A methionine on a loop of the target, a NIPSNAP family protein, lies in a cluster of aromatic side chains from the starting binder, a 119-residue nanobody. Nearby, the nanobody's third binding loop, CDR3, runs along a target strand. All structures and binding effects described here are computed, not measured.

Target: MGEVSYSAIDRAYPYQVALPDDICCMHNLTLIMEFCETRGLHHLTQHVTAVWPNGKQEHYRLHCFADLASAEPFRDHFGGVMFDPKRDRENSRARGAWHRKDEYKRILESGPLRVPEILRV

Starting nanobody: EVQLVESGGGLVKPGGSLRLSCAASGFLFGIIYQFWFRQAPGKEREFVSAIDKDGRLYYADSVKGRFTISRDNAKNSLYLQMNSLRAEDTAVYYCVTEILRGTITLYYWGQGTLVTVSS

Computed backbone of the complex, before any changes:
Amino acid sequence: MGEVSYSAIDRAYPYQVALPDDICCMHNLTLIMEFCETRGLHHLTQHVTAVWPNGKQEHYRLHCFADLASAEPFRDHFGGVMFDPKRDRENSRARGAWHRKDEYKRILESGPLRVPEILRV
Amino acid sequence: EVQLVESGGGLVKPGGSLRLSCAASGFLFGIIYQFWFRQAPGKEREFVSAIDKDGRLYYADSVKGRFTISRDNAKNSLYLQMNSLRAEDTAVYYCVTEILRGTITLYYWGQGTLVTVSS
């Protein structure tokens, strides 16, 4: 039952915007929720572990939308990377890691989002 | 289905104190964050405080040193001790619990409790 829900969500909400988990919390959560509510955007949130070639790992939050027309305004406003669950999850598994091919850089600001000071270590 | 019920709001004079409580029905599994947010009339919702799964505490600058968040896992309860209250603290206060089920993040919101700080 639980394993079906992962696959069903990626199928129903395939347009996913990835942002670092620590930039999506606290006051930032308020900004994200207000943006979606005022626009009537239906989205679900998932997680993935991003792994870079240098071995760095970070938790990312996936903002999952049913169509690109909903995902694009979100990404335009907040930034982030388009995530494709079929391409980007290791072995296309719900818990598969996201193997990045770019150089690791810690993201402290993205659009109006700011990593809270207590999380900037 | 999880339900959150806030209590402890009311009318208080400036400089006074209130303790807000948020009781959850049943057991919450997979908690990532528990939050207090507030919304004053005619304003956007504002982050107040949070506690994460590891017990780290977070506060908005406007409430640091005056408010204290705490949690009692045995009672499925979240608390906000509010001291040195000011007129600008007048708002409806909401508790919110963020949980992770597998890879899915779920949010549960209470209905809110009104705090009025007035002479």
């Amino acid at each position: 039952m639980g394993e079906v829900s992962y696959s069903a969500i990626d199928r129903a909400y395939p347009y996913q915007v990835a942002l670092p988990d620590d930039i999506c919390c606290m006051h930032n959560l308020t900004l994200i929720m207000e943006f979606c509510e005022t626009r009537g955007l239906h989205h679900l949130t998932q997680h993935v572990t991003a792994v870079w070639p240098n071995g760095k790992q970070e938790h990312y939050r996936l903002h999952c939308f049913a169509d690109l027309a909903s995902a694009e305004p979100f990404r335009d406003h907040f930034g982030g990377v388009m995530f494709d669950p079929k391409r980007d999850r290791e072995n296309s598994r719900a818990r598969g890691a996201w193997h990045r091919k770019d150089e690791y850089k810690r993201i402290l600001e993205s659009g109006p989002l700011r990593v809270p000071e207590i999380l900037r270590v | 289905e999880v339900q959150l019920v806030e209590s402890g709001g009311g009318l208080v004079k400036p400089g006074g104190s209130l303790r807000l409580s948020c009781a959850a029905s049943g057991f919450l599994f997979g908690i990532i964050y528990q939050f207090w947010f507030r919304q004053a009339p005619g304003k956007e919702r504002e982050f107040v405080s949070a506690i994460d799964k590891d017990g780290r505490l977070y506060y908005a600058d406007s409430v640091k040193g005056r408010f204290t968040i705490s949690r009692d896992n045995a009672k499925n309860s979240l608390y906000l001790q509010m001291n040195s209250l000011r007129a600008e603290d007048t708002a409806v206060y909401y508790c919110v619990t963020e949980i992770l089920r597998g890879t899915i993040t779920l949010y549960y919101w209470g209905q809110g409790t009104l705090v009025t700080v007035s002479s």

Numbering is sequential along each chain and follows no antibody scheme, and the target's methionine is Met26. Each mutant is made from the template, meaning the best nanobody so far, and compared with it.

## Mutant 1

Problem: What does Y33F/F35T/L100D do to predicted affinity for the target?

Solution: It reduces it greatly. In the template's CDR1, Tyr33 rests against target Cys25 and Met26, and Phe35 against Met26 and Leu29. In CDR3, Leu100 meets target His47. The mutations remove a hydroxyl and a ring and add a charge, plausibly spoiling this packing, but no reliable pose emerges and their effects cannot be separated.

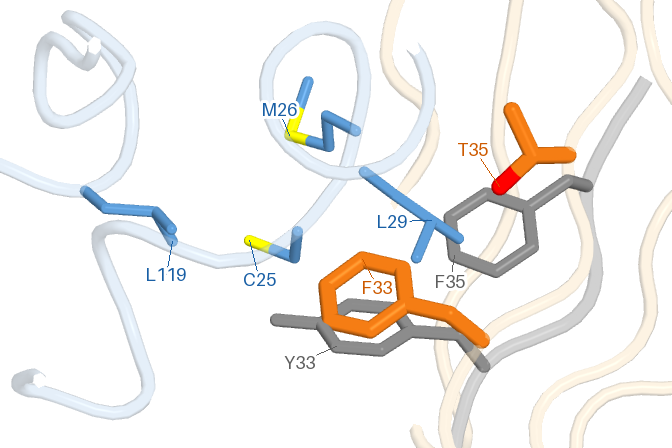
Y33F/F35T near target Cys25, Met26 and Leu29, with old side chains gray, new ones orange and target residues blue. Only one of the repeated predictions is pictured each time, with dashes for its possible hydrogen bonds; the discussion ignores those that don't recur across predictions.

## Mutant 2

Problem: How does E98L/T103M/Y107L bind compared with the template?

Solution: Far more weakly, by prediction. In the template's CDR3, Glu98 forms a salt bridge with target Arg61, Tyr107 hydrogen-bonds to that arginine, and Thr103 to target Gln46. Nonpolar side chains cannot replace these polar links, which may be why the model finds no convincing complex.

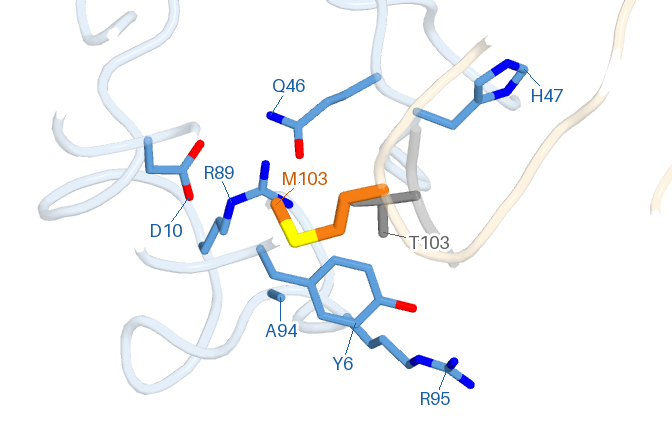
T103M laid onto the template's pose, near target Gln46, His47 and Arg95.

## Mutant 3

Problem: Does A50W/Y58R show enhanced affinity over the template?

Solution: No, predicted affinity is sharply diminished. Both original CDR2 residues touch target Met26, and Tyr58 also reaches target Ile118 and Leu119. The mutant cannot be placed with confidence. Tryptophan may crowd the methionine, arginine may suit this greasy patch poorly, or both.

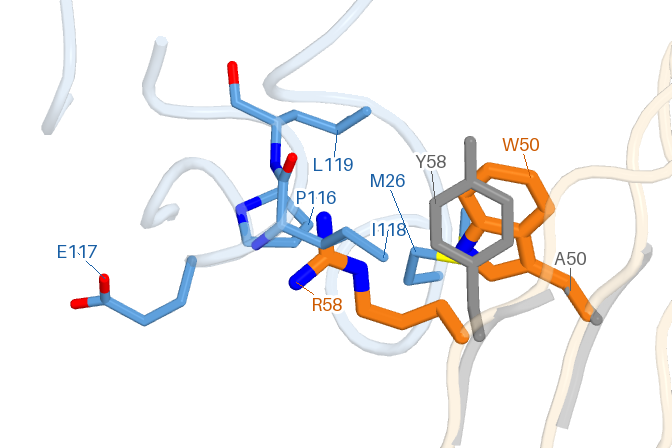
A50W/Y58R laid onto the template's pose, near target Met26, Ile118 and Leu119.

## Mutant 4

Problem: Does Y58F damage binding to the target?

Solution: It doesn't; predicted binding improves, and this mutant becomes the template. Phe58 in CDR2 covers target Met26, Ile118 and Leu119 just as tyrosine does. A ring without a hydroxyl may suit these nonpolar neighbours, though the unchanged contacts do not explain the gain.

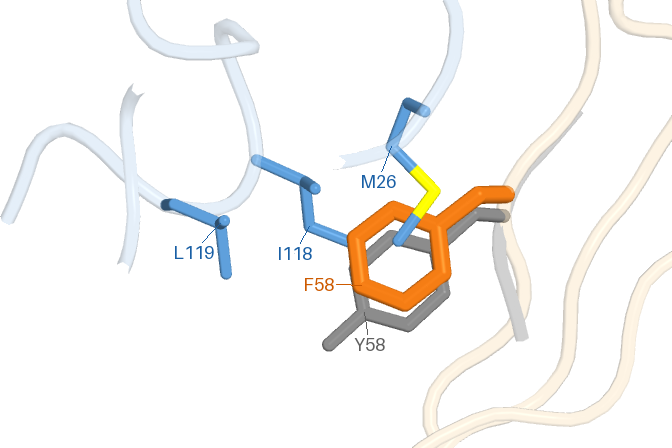
Y58F beside target Met26, Ile118 and Leu119.

## Mutant 5

Problem: Would ordering E98K give you a better binder than the template?

Solution: No, one predicted to be far worse. Glu98 in CDR3 pairs with target Arg61, whereas lysine would offer that arginine another positive charge. No dependable pose remains. Because this mutation stands alone, it suggests that the charge pairing matters.

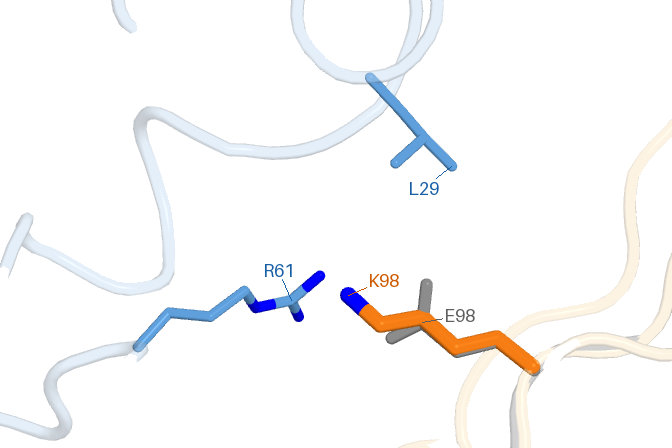
E98K laid onto the template's pose, near target Leu29 and Arg61.

## Mutant 6

Problem: Would Y33V/I104N be a stronger or a weaker candidate?

Solution: Much weaker, the prediction suggests. Valine lacks the reach of binder Tyr33 toward target Cys25 and Met26, and asparagine puts a polar amide where binder Ile104 meets target Val4 and Ile9. Either loss of hydrophobic contact could explain why the mutant has no clear placement.

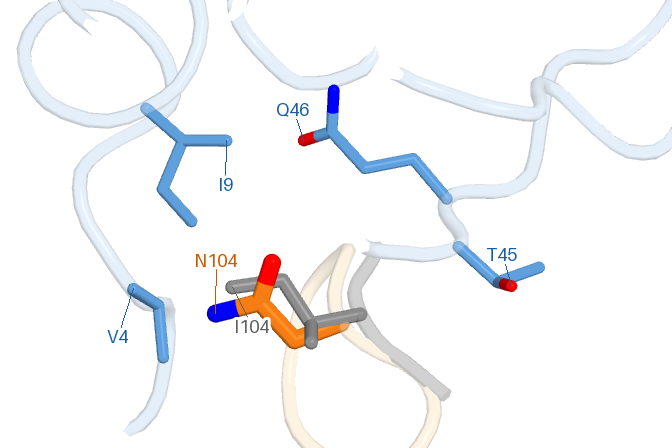
I104N laid onto the template's pose, near target Val4 and Ile9.

## Mutant 7

Problem: What does Y107D do to predicted affinity?

Solution: It reduces it severely. Tyr107 in CDR3 lies against target Leu29 and Met33 and hydrogen-bonds to Arg61, while aspartate holds no lasting contact. Beyond the lost contacts, a negative charge may be costly beside this hydrophobic stretch of helix.

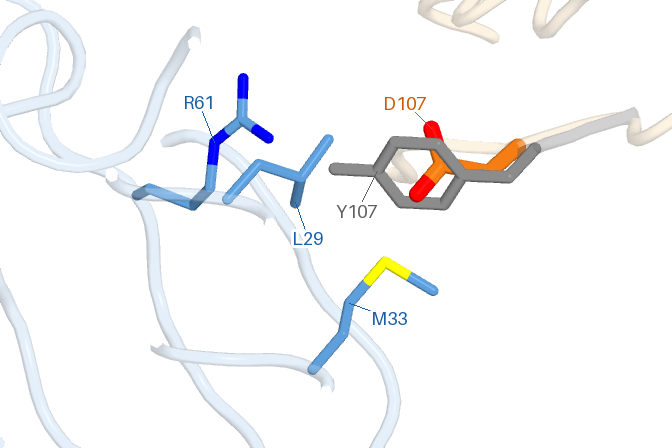
Y107D beside target Leu29, Met33 and Arg61.

## Mutant 8

Problem: How does F58Y/T105V/Y107N bind compared with the template?

Solution: More tightly, by prediction, so all three mutations carry forward. In CDR3, Val105 keeps the backbone hydrogen bond and packing with target Thr45, gives up threonine's hydrogen bond to His47, and adds packing against Gln46. Binder Tyr58 keeps the same partners, while Asn107 loses the ring's contacts and only grazes target Leu29. Target Met26 gains binder Phe37 as a neighbour and loses Ala50. Valine is a plausible source of the gain, but is not tested alone.

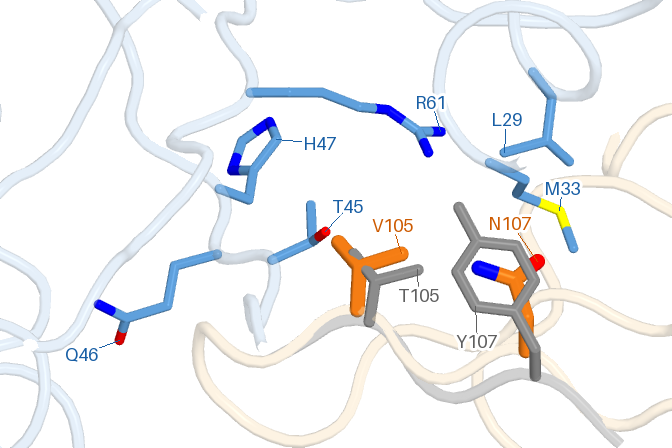
T105V/Y107N among target Leu29, Thr45, Gln46, His47 and Arg61.

## Mutant 9

Problem: Does T103P/N107Y show enhanced affinity over the template?

Solution: No, predicted affinity is comparable, and the template stays. Binder Tyr107 regains its packing with target Leu29 and its bond to Arg61. Binder Pro103 keeps the backbone bond to target His47, but loses the bond to Gln46 and leans on Ala94 instead of Arg95. Gains and losses may cancel.

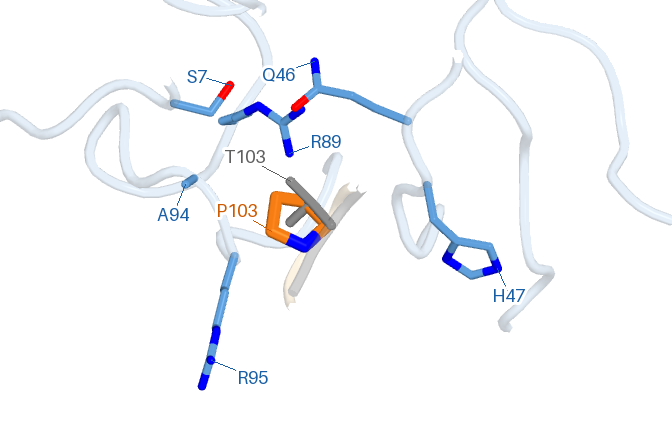
T103P near target Gln46, His47, Ala94 and Arg95.

## Mutant 10

Problem: Does G102E/V105I damage binding?

Solution: It doesn't; modelled binding improves, and both CDR3 mutations join the template. Ile105 retains valine's contacts with target Thr45 and Gln46 and extends to His47 and Arg61, so its extra carbon may fill spare room. Binder Glu102, like the glycine, only brushes target Arg95, although their opposite charges could also help.

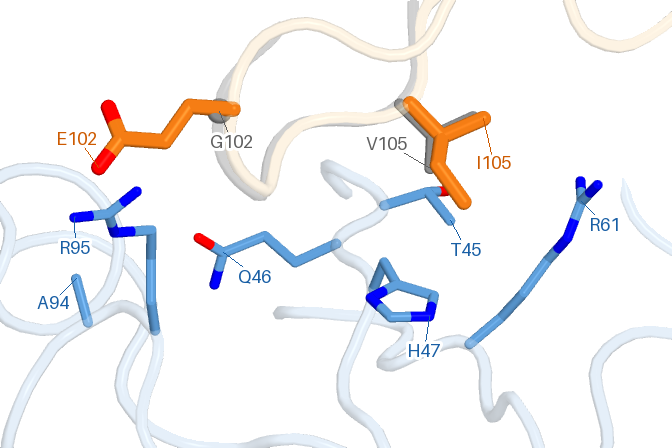
G102E/V105I near target Thr45, Gln46, His47, Arg61 and Arg95.

## Mutant 11

Problem: Would ordering I32R/Q34R/E102G give you a better binder?

Solution: No, one predicted to be equivalent, so the template stands. Neither original CDR1 residue holds a steady contact. Arg32 gains a salt bridge to target Asp21 but approaches the positive Arg61, perhaps offsetting the benefit. Binder Arg34 remains unengaged, and Gly102 skims target Tyr6 and Arg95.

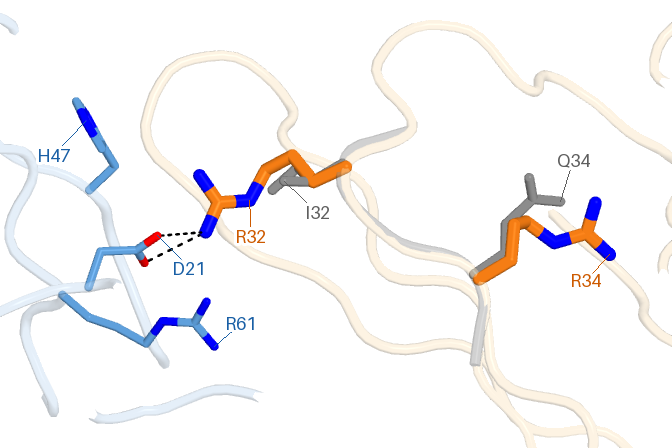
I32R/Q34R with target Asp21, His47 and Arg61.

## Mutant 12

Problem: Would Y33V/A50W/N107F be a stronger or a weaker candidate?

Solution: Far weaker, according to the model, which yields no trustworthy pose. Binder Tyr33 and Ala50 both touch target Met26, so shrinking one and enlarging the other probably distorts the fit around it. The effect of Phe107, replacing an asparagine that just reaches target Leu29, cannot be read separately.

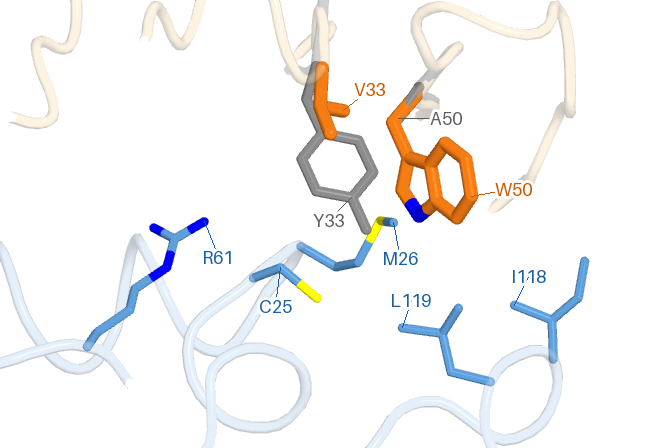
Y33V/A50W laid onto the template's pose, near target Cys25 and Met26.

## Mutant 13

Problem: What does Y58F/E102G do to predicted affinity?

Solution: It leaves it about the same, and the template is kept. Either ring at binder position 58 covers target Met26, Ile118 and Leu119, and position 102 stays in marginal contact with target Arg95. Losing glutamate might offset a benefit from phenylalanine, but the contacts do not show this.

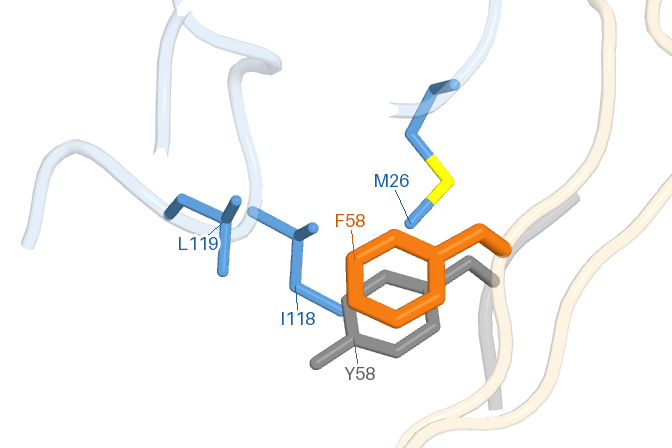
Y58F with target Met26, Ile118 and Leu119.

## Mutant 14

Problem: How does Y58M/E98K bind compared with the template?

Solution: It is expected to bind far more weakly. Methionine replaces the flat CDR2 ring on target Met26, Ile118 and Leu119, lysine removes the acidic partner of target Arg61, and no credible pose results. E98K is damaging alone in mutant 5, so this says little about methionine.

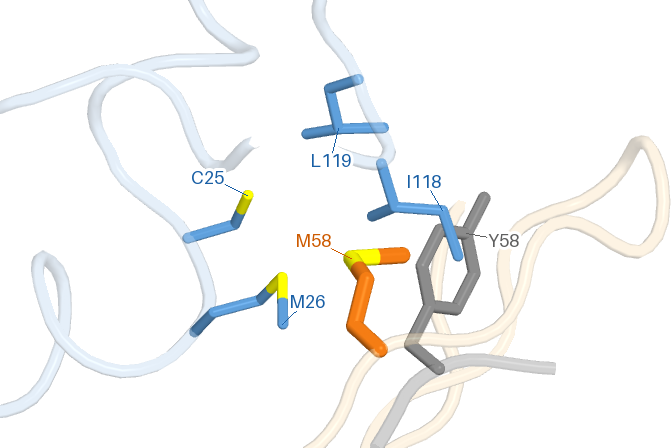
Y58M near target Cys25, Met26, Ile118 and Leu119.

## Mutant 15

Problem: Does Y58F/N107H show enhanced affinity over the template?

Solution: Yes, predicted affinity is enhanced, and both mutations are kept. Binder His107 settles against target Leu29, which asparagine hardly reaches, while Phe58 preserves tyrosine's contacts. Framework residues Phe37 and Arg45 also gain contact with target Met33. Closer packing along this helix may help, though either mutation could contribute.

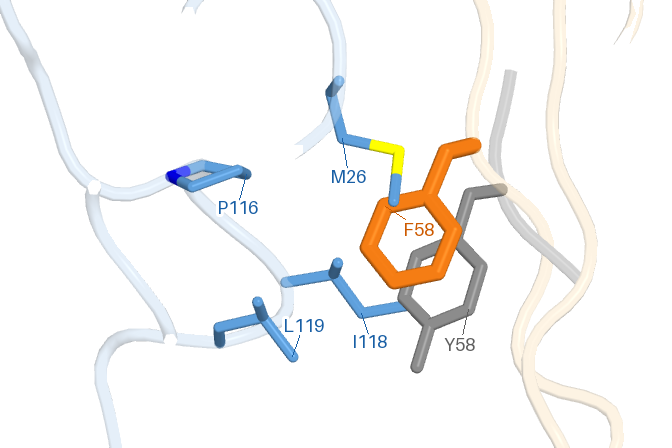
Y58F near target Met26, Pro116, Ile118 and Leu119.

## Mutant 16

Problem: Does I105W damage binding?

Solution: It does; predicted binding suffers badly. Trp105 in CDR3 keeps the backbone bond to target Thr45 and most of isoleucine's packing, but loses target His47. Binder Thr103 also loses its bond to target Gln46, and framework Phe37 and Arg45 leave target Met33. The bulky ring seems to shift the wider interface.

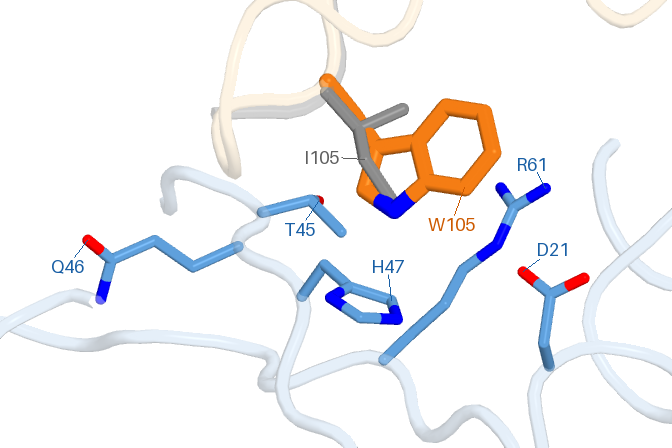
I105W among target Thr45, Gln46, His47 and Arg61.

## What the target wants

The best design is mutant 15, which differs from the start by Y58F/G102E/T105I/Y107H and is predicted to bind far better, with a confidently modelled interface.

Final nanobody: EVQLVESGGGLVKPGGSLRLSCAASGFLFGIIYQFWFRQAPGKEREFVSAIDKDGRLFYADSVKGRFTISRDNAKNSLYLQMNSLRAEDTAVYYCVTEILRETIILHYWGQGTLVTVSS

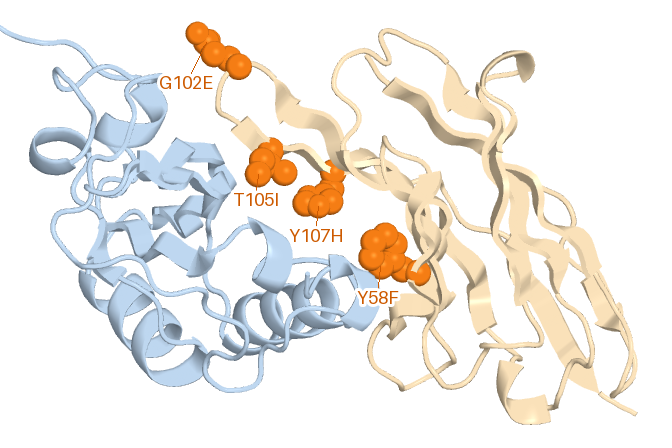
The final complex, with the target pale blue, the binder pale orange and side chains that differ from the start as orange spheres.

The predictions favor an aromatic enclosure for target Met26, built from binder Tyr33, Phe35, Phe47 and a ring at 58, with a small Ala50 alongside. Phenylalanine beats tyrosine at 58 in the only direct comparison. Mutants that shrink residue 33 or 35, or enlarge residue 50, fare badly, though always in combination with other mutations.

In CDR3, they favor an acidic Glu98 facing target Arg61, backbone hydrogen bonds from positions 103 and 105 to target His47 and Thr45, and a hydrophobic Ile104 against target Ile9. Binder position 105 appears to suit a medium, branched, nonpolar side chain such as isoleucine. Position 107 accepts histidine, tyrosine or asparagine beside target Leu29. Binder Glu102 forms a salt bridge with target Arg95 in the final model, but mutants that revert it to glycine fare comparably. In the framework, Phe37, Arg45 and Trp109 cover target Met33, and Arg45 pairs with target Glu37.

The changes that the predictions most clearly advise against, each tested alone, are lysine at binder position 98, aspartate at 107 and tryptophan at 105.